# Side-chain swaps in a minibinder for an Lrp/AsnC family regulator

The target was an Lrp/AsnC family transcriptional regulator from Salipiger sp., modelled with this sequence: MTTCVFVQIRCKPGTTYRVAEEIALKEIHSELYSTSGEWDLLVKLYVPDGADIGHYINEQLLDVTGMERSLTTLTFKAF

The starting design was a helical minibinder of 88 residues: ESLLDKLLRAAREGDLEALARLAEEQQEKIARRREEQGLADEIRAALERFDRAFMRVVERAGSFSPEEVRALKRRVRRRREDIVAAHQ

The site centred on a target helix bearing R18, E21, E22, A24, L25 and K26, and on the following loop of E27, I28 and H29. Nearby lay target S30, Y46, P48 and Y56. The starting binder surrounded target L25 with L4, L7 and F50, and hydrogen bonded to the target backbone through Q26, R33 and R34. Its D5 formed a salt bridge with target R18, its R34 and R49 with E27, and its R60 with E21.

All structures and binding effects described here were computed, and none should be taken as an experimental result. Each mutant carried a single swap and was compared with the best design so far.

## 1. Binder position 5

Swapping D to A at position 5, in the first helix, left predicted binding unchanged. The aspartate had formed a salt bridge with target R18, while alanine made no lasting contact. The pair apparently contributed little, as often happens when water competes for both charges. The starting design was retained.

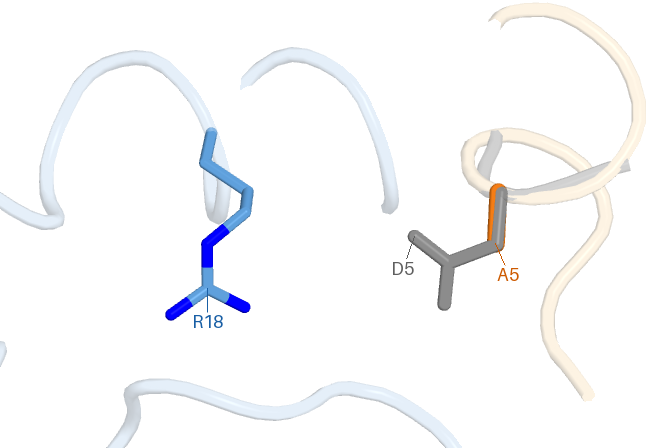
D to A at position 5 near target R18, with the old side chain in gray, the new one in orange and target residues in blue. Throughout, dashed lines are the polar contacts of just the one model drawn; the text goes by what most predictions agree on, which may be fewer bonds.

## 2. Binder position 30

Predicted binding was reduced by I to R at position 30, in the second helix. Isoleucine had rested against target E27. Arginine touched both K26 and E27 and hydrogen bonded to the backbone of L25 and K26, while binder R33 gained a salt bridge with E27. However, binder Q26, R33 and R34 each lost a hydrogen bond to this stretch of target backbone. The longer side chain seems to have displaced its neighbours' interactions, and it was not kept.

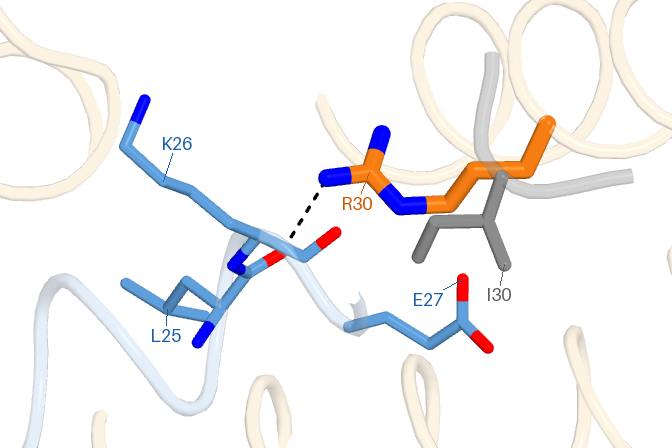
I to R at position 30, with target L25, K26 and E27.

## 3. Binder position 31

With A to V at position 31, also in the second helix, predicted binding improved. Neither residue held a steady contact with the target, so direct contacts did not explain the gain. Elsewhere, binder R49 acquired a hydrogen bond to the backbone of target H29, and binder V57 settled against E21. Valine may have subtly adjusted how the helices sat. This mutant became the best design so far.

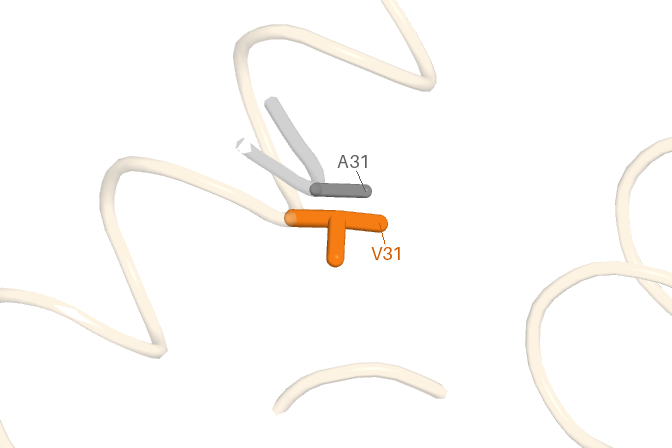
A to V at position 31, with no target residue near enough to be drawn.

## 4. Binder position 5

D to A at position 5, now alongside V31, again left predicted binding about the same. The salt bridge with target R18 disappeared, and binder S2 picked up a hydrogen bond to target E22. The aspartate looked dispensable, but removing it brought no advantage, so it stayed.

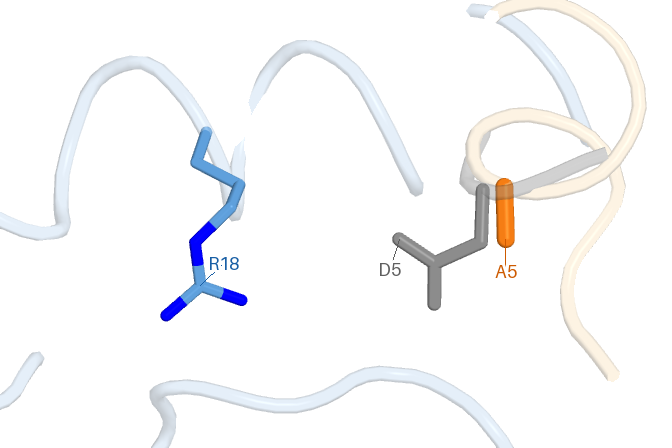
D to A at position 5, beside target R18.

## 5. Binder position 30

The swap of I to Y at position 30 reduced predicted binding. Like arginine, tyrosine extended the contact from target E27 to K26 and hydrogen bonded to the backbone of L25 and K26. Binder Q26 lost its own bonds to those same residues, and binder R33 came away from target I28. Competition with Q26 was again a plausible cause, and isoleucine was retained.

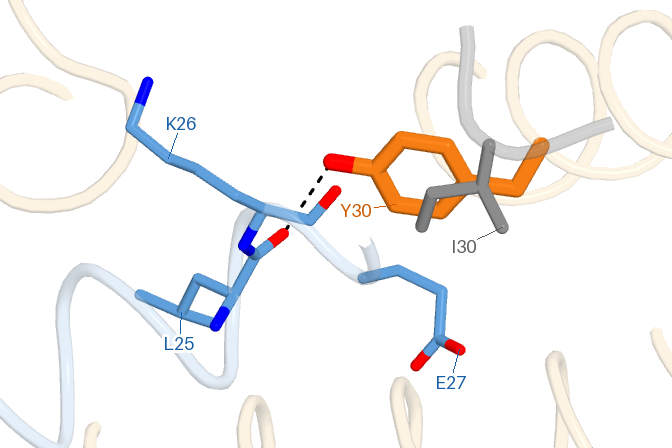
I to Y at position 30, with target L25, K26 and E27.

## 6. Binder position 37

Q to K at position 37, toward the end of the second helix, sharply reduced predicted binding. In the best design so far, glutamine lay against target P48 and hydrogen bonded to the backbone of Y46. Lysine stayed against P48 but bonded to Y56 instead. Binder R33 lost its hydrogen bond to target Q60, R34 lost its bond to the H29 backbone, and L39 left Y46. A charge probably suited these largely nonpolar surroundings poorly, and the swap was dropped.

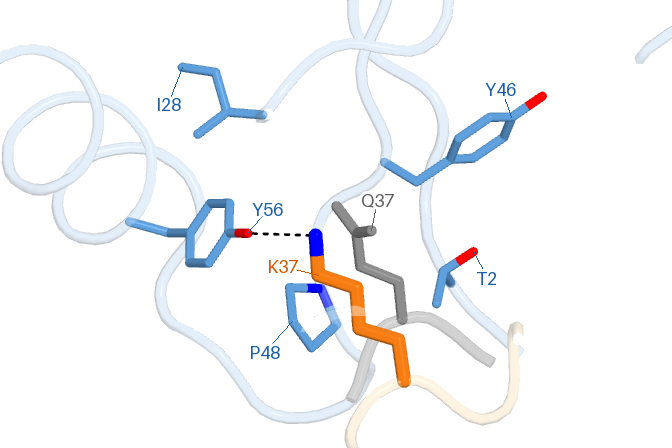
Q to K at position 37, among target T2, I28, Y46, P48 and Y56.

## 7. Binder position 54

Predicted binding was unchanged by F to V at position 54, in the third helix. Both side chains only grazed target L25. Binder L4 gained contact with target E21, and A53 with L25, to no net effect. The ring appeared to matter little to the interface, and the best design so far stood.

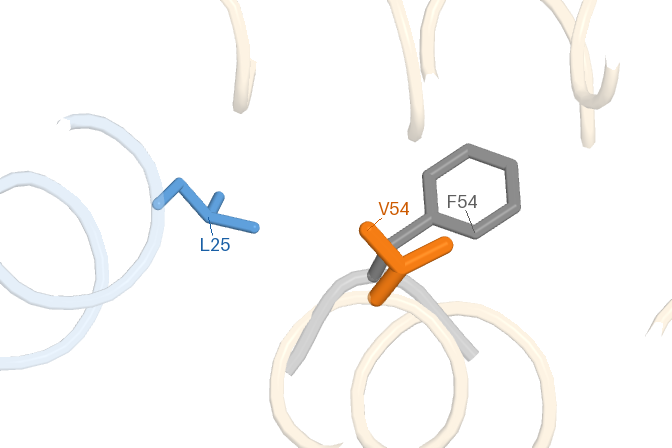
F to V at position 54, near target L25.

## 8. Binder position 46

Changing A to K at position 46, in the third helix, reduced predicted binding. Alanine had scarcely reached target E27, whereas lysine lay against it, formed a salt bridge and hydrogen bonded to the H29 backbone. Binder R49 also gained contacts with target H29 and S30. Against this, binder R33 lost its contacts with I28 and Q60, and R34 its bond to the E27 backbone. With R34 and R49 already paired with E27, another positive charge may have crowded the arrangement. Alanine was kept.

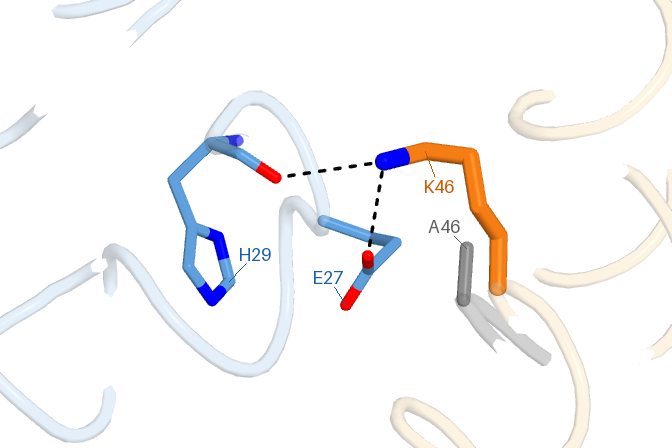
A to K at position 46, with target E27 and H29.

## 9. Binder position 5

The mutant with D to E at position 5 showed no real change in predicted binding. Glutamate, longer by a methylene group, preserved the salt bridge with target R18. Since even deleting that bridge had been tolerated, a neutral result was unsurprising. The swap was not carried forward.

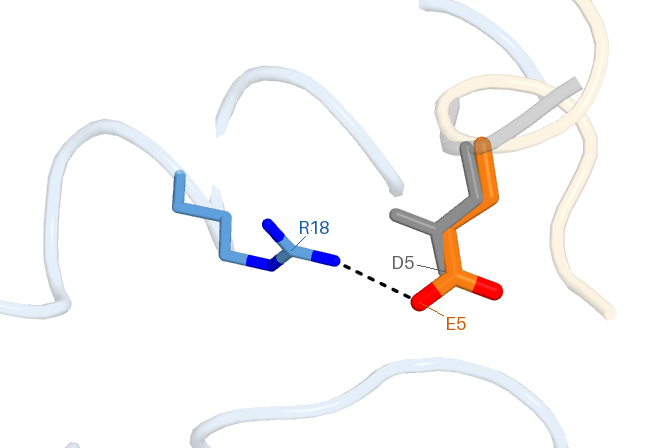
D to E at position 5, beside target R18.

## 10. Binder position 34

Predicted binding fell with R to A at position 34, in the second helix. Arginine had combined a salt bridge to target E27 with hydrogen bonds to the backbone of E27 and H29, and alanine replaced none of this. Binder Q37 and L39 also lost their hold on target Y46, and R33 its bond to Q60. R34 therefore seemed to anchor the loop and steady the surrounding contacts, and it was retained.

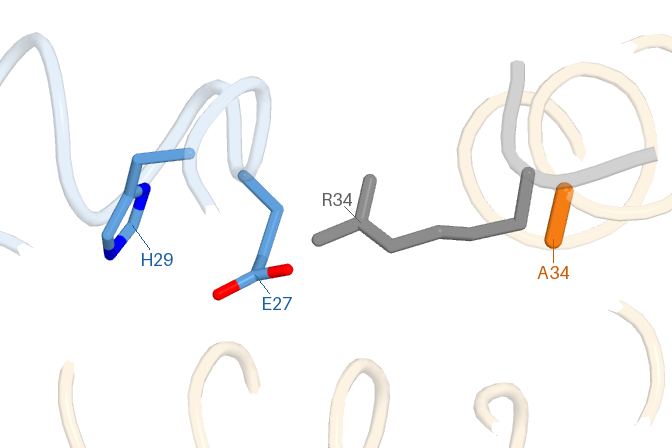
R to A at position 34, with target E27 and H29.

## 11. Binder position 37

Q to L at position 37 improved predicted binding. Leucine gave up the hydrogen bond to the backbone of target Y46, but nestled against T2, Y46, V47 and P48, where glutamine had packed only against P48. Binder S2 also gained a bond to target E22, and A53 met L25. Because both leucine and lysine lost the Y46 bond, their opposite outcomes suggested that this patch preferred a branched, nonpolar side chain. The mutant, carrying V31 and L37, became the best design so far.

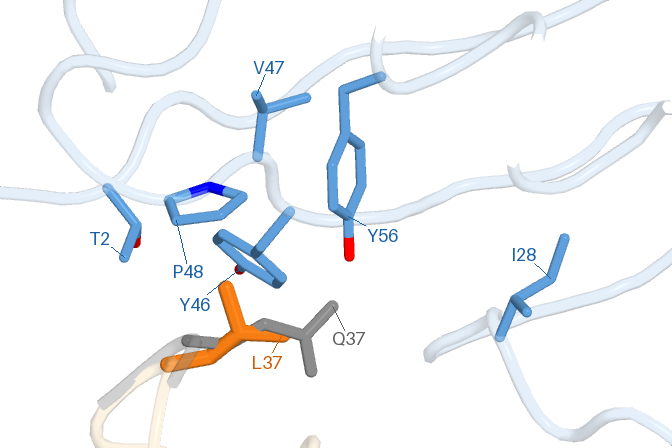
Q to L at position 37, among target T2, I28, Y46, V47, P48 and Y56.

## 12. Binder position 26

A large reduction in predicted binding followed Q to W at position 26, in the second helix. The glutamine amide had hydrogen bonded to the backbone of target L25 and K26, whereas tryptophan merely leaned on K26. Binder S2 also lost target E22, and L4 lost R18. Backbone carbonyls at the end of a helix often lack partners, and the bulky ring probably could not serve them as the amide had. Glutamine stayed.

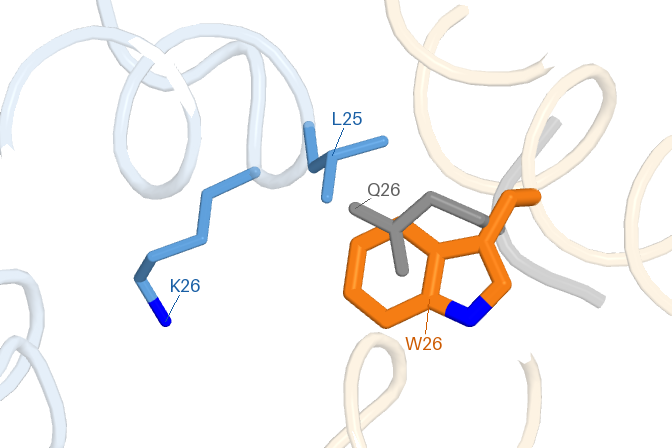
Q to W at position 26, with target L25 and K26.

## 13. Binder position 49

Swapping R to Y at position 49, in the third helix, reduced predicted binding. Tyrosine lay across target A24, E27 and H29 and hydrogen bonded to H29, but gave up arginine's salt bridge with E27 and its bond to the H29 backbone. Binder A53 and V57 gained packing, while S2, R34 and L39 each lost an interaction. Broader surface contact apparently did not compensate for the missing charge and the disturbed neighbours, so arginine remained.

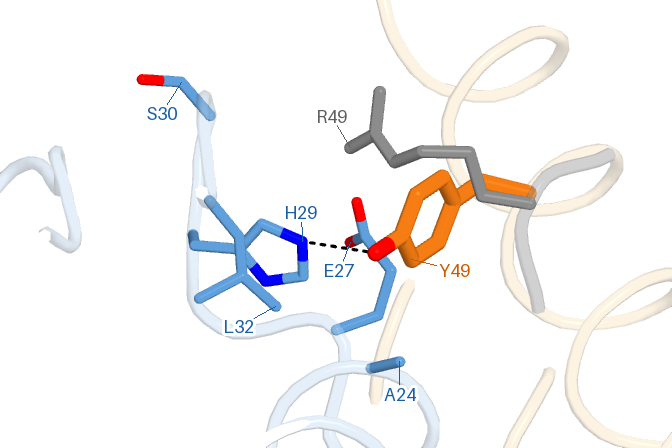
R to Y at position 49, with target A24, E27, H29, S30 and L32.

## 14. Binder position 30

I to Y at position 30, this time with L37 present, greatly reduced predicted binding. The ring spread beyond target E27 to L25 and K26 and hydrogen bonded to the L25 backbone. Binder Q26 once more lost its bonds to L25 and K26, and S2 lost target E22. The recurring loss supported the idea that a large residue here intruded on Q26. The swap was discarded.

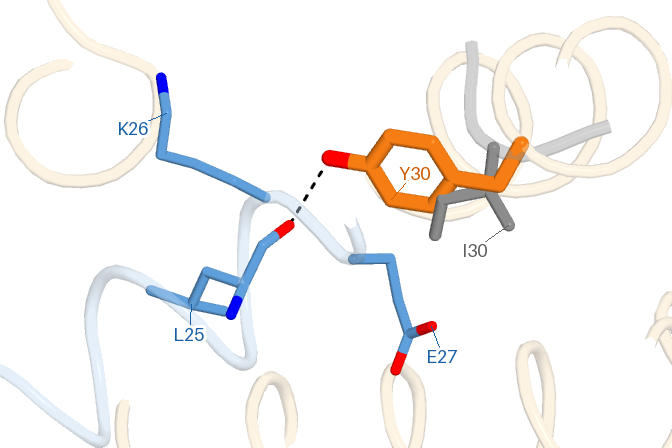
I to Y at position 30, beside target L25, K26 and E27.

## 15. Binder position 5

Predicted binding held level when D to E at position 5 was repeated with L37 present. This time glutamate formed no persistent contact, and the salt bridge with target R18 was gone. Similar outcomes with and without the bridge again implied that it was of minor value. The best design so far was unaltered.

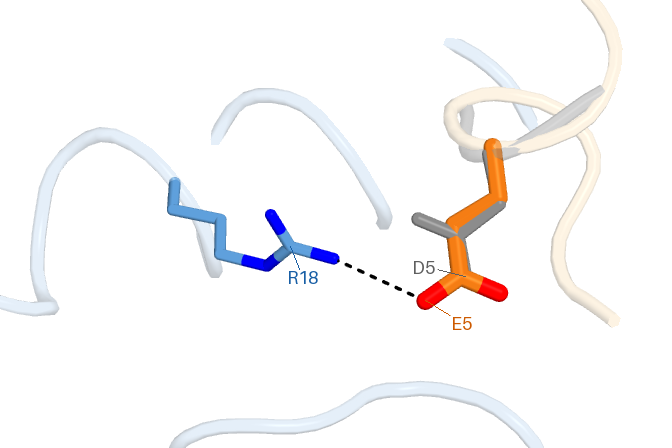
D to E at position 5, near target R18.

## 16. Binder position 34

With R to Y at position 34, predicted binding was strongly reduced. Tyrosine hydrogen bonded to target E27 but reproduced neither the salt bridge nor the backbone bonds to E27 and H29. Binder L39 lost target Y46, E42 lost S30, and R49 lost the H29 backbone. Together with the alanine result, this suggested a need for arginine's charge and multiple hydrogen-bond donors, which bulk could not replace. R34 was kept.

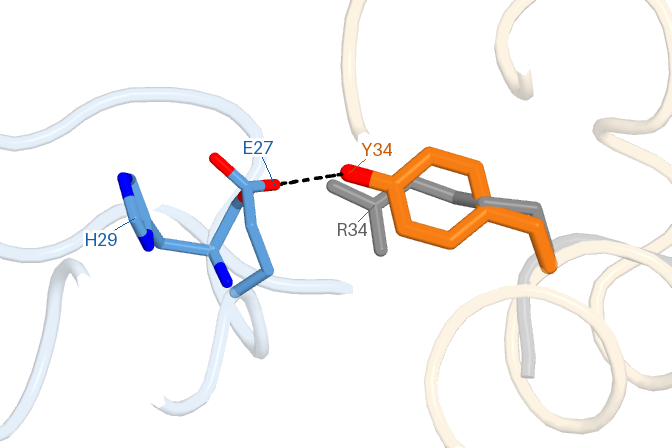
R to Y at position 34, with target E27 and H29.

## 17. Binder position 42

The charge reversal E to R at position 42, in the third helix, reduced predicted binding. Glutamate had hydrogen bonded to target S30, while arginine found no stable partner. Binder V57 gained contact with target L25, but this evidently fell short of making up the loss. A carboxylate is a good acceptor for a serine hydroxyl, which may explain the preference. Glutamate was retained.

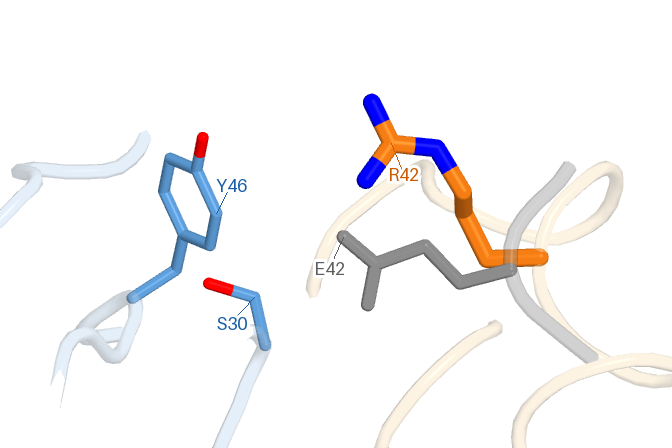
E to R at position 42, with target S30 and Y46.

## 18. Binder position 30

I to P at position 30 reduced predicted binding severely. Isoleucine had rested on target E27, but the mutant could not be placed reliably on the target, so its contacts were unknown. Proline lacks the backbone NH needed within a helix and may have distorted the one carrying binder Q26, R33 and R34. The swap was not adopted.

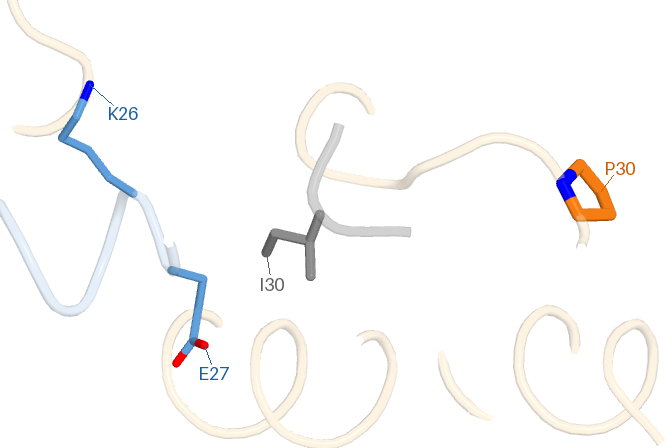
I to P at position 30, overlaid on the earlier design's pose beside target K26 and E27.

## 19. Binder position 4

Trimming L to A at position 4, in the first helix, left predicted binding essentially unchanged. Leucine had packed against target R18, E22 and L25, whereas alanine only brushed E22 and L25. As at position 5, a visible contact seemed to contribute little, perhaps because other binder residues still covered L25. Leucine remained in place.

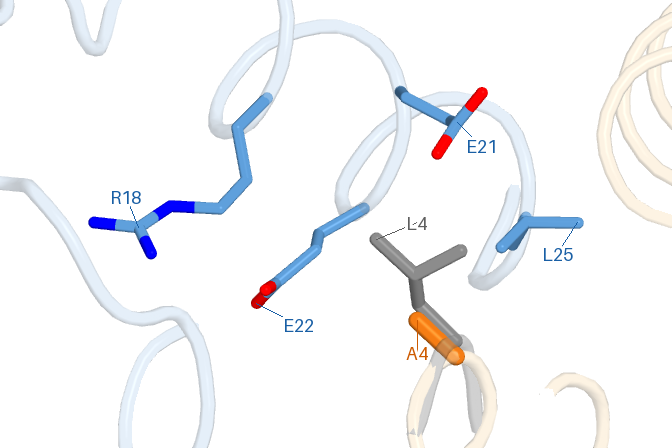
L to A at position 4, with target R18, E21, E22 and L25.

## The resulting design

The best design overall was mutant 11, which combined A to V at position 31 with Q to L at position 37. Its predicted binding was much improved over the start, and its interface was modelled with confidence.

Its sequence was: ESLLDKLLRAAREGDLEALARLAEEQQEKIVRRREELGLADEIRAALERFDRAFMRVVERAGSFSPEEVRALKRRVRRRREDIVAAHQ

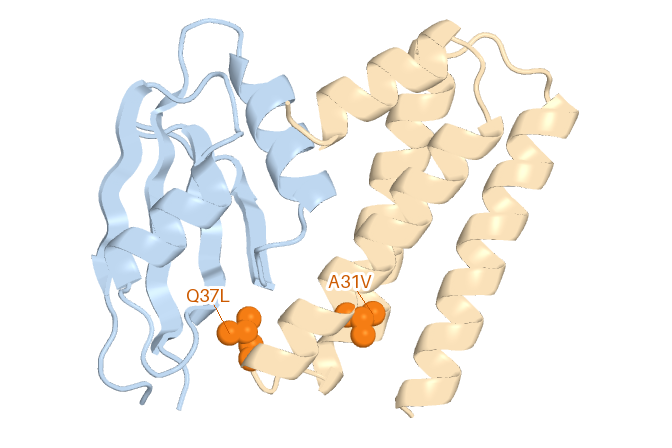
The whole final complex, with the target in pale blue, the binder in pale orange and the side chains that differ from the start as orange spheres.

## What the predictions favored for this target

The predictions favored a polar grip on the target segment from L25 to S30. It called for an amide at binder position 26 to meet the L25 and K26 backbone, arginines at 34 and 49 to engage E27 and the loop backbone, and an acceptor such as glutamate at 42 for S30. Beside this grip, a nonpolar leucine at 37 suited the patch of target T2, Y46, V47 and P48. Valine was preferred to alanine at 31, apparently for indirect reasons, and isoleucine outperformed every alternative tried at 30.

Binder positions 4, 5 and 54 tolerated the individual swaps tested. Binder L3, L7, F50 and A53 covered target L25 in the final model, though their importance was not tested.

The models argued against aromatic rings at 26, 30, 34 and 49, removal of the arginine at 34, new positive charges at 30, 37, 42 and 46, and proline at 30. Several of those swaps made new contacts while breaking their neighbours' hydrogen bonds, so the predictions favored adding packing where it left the network around the target loop intact.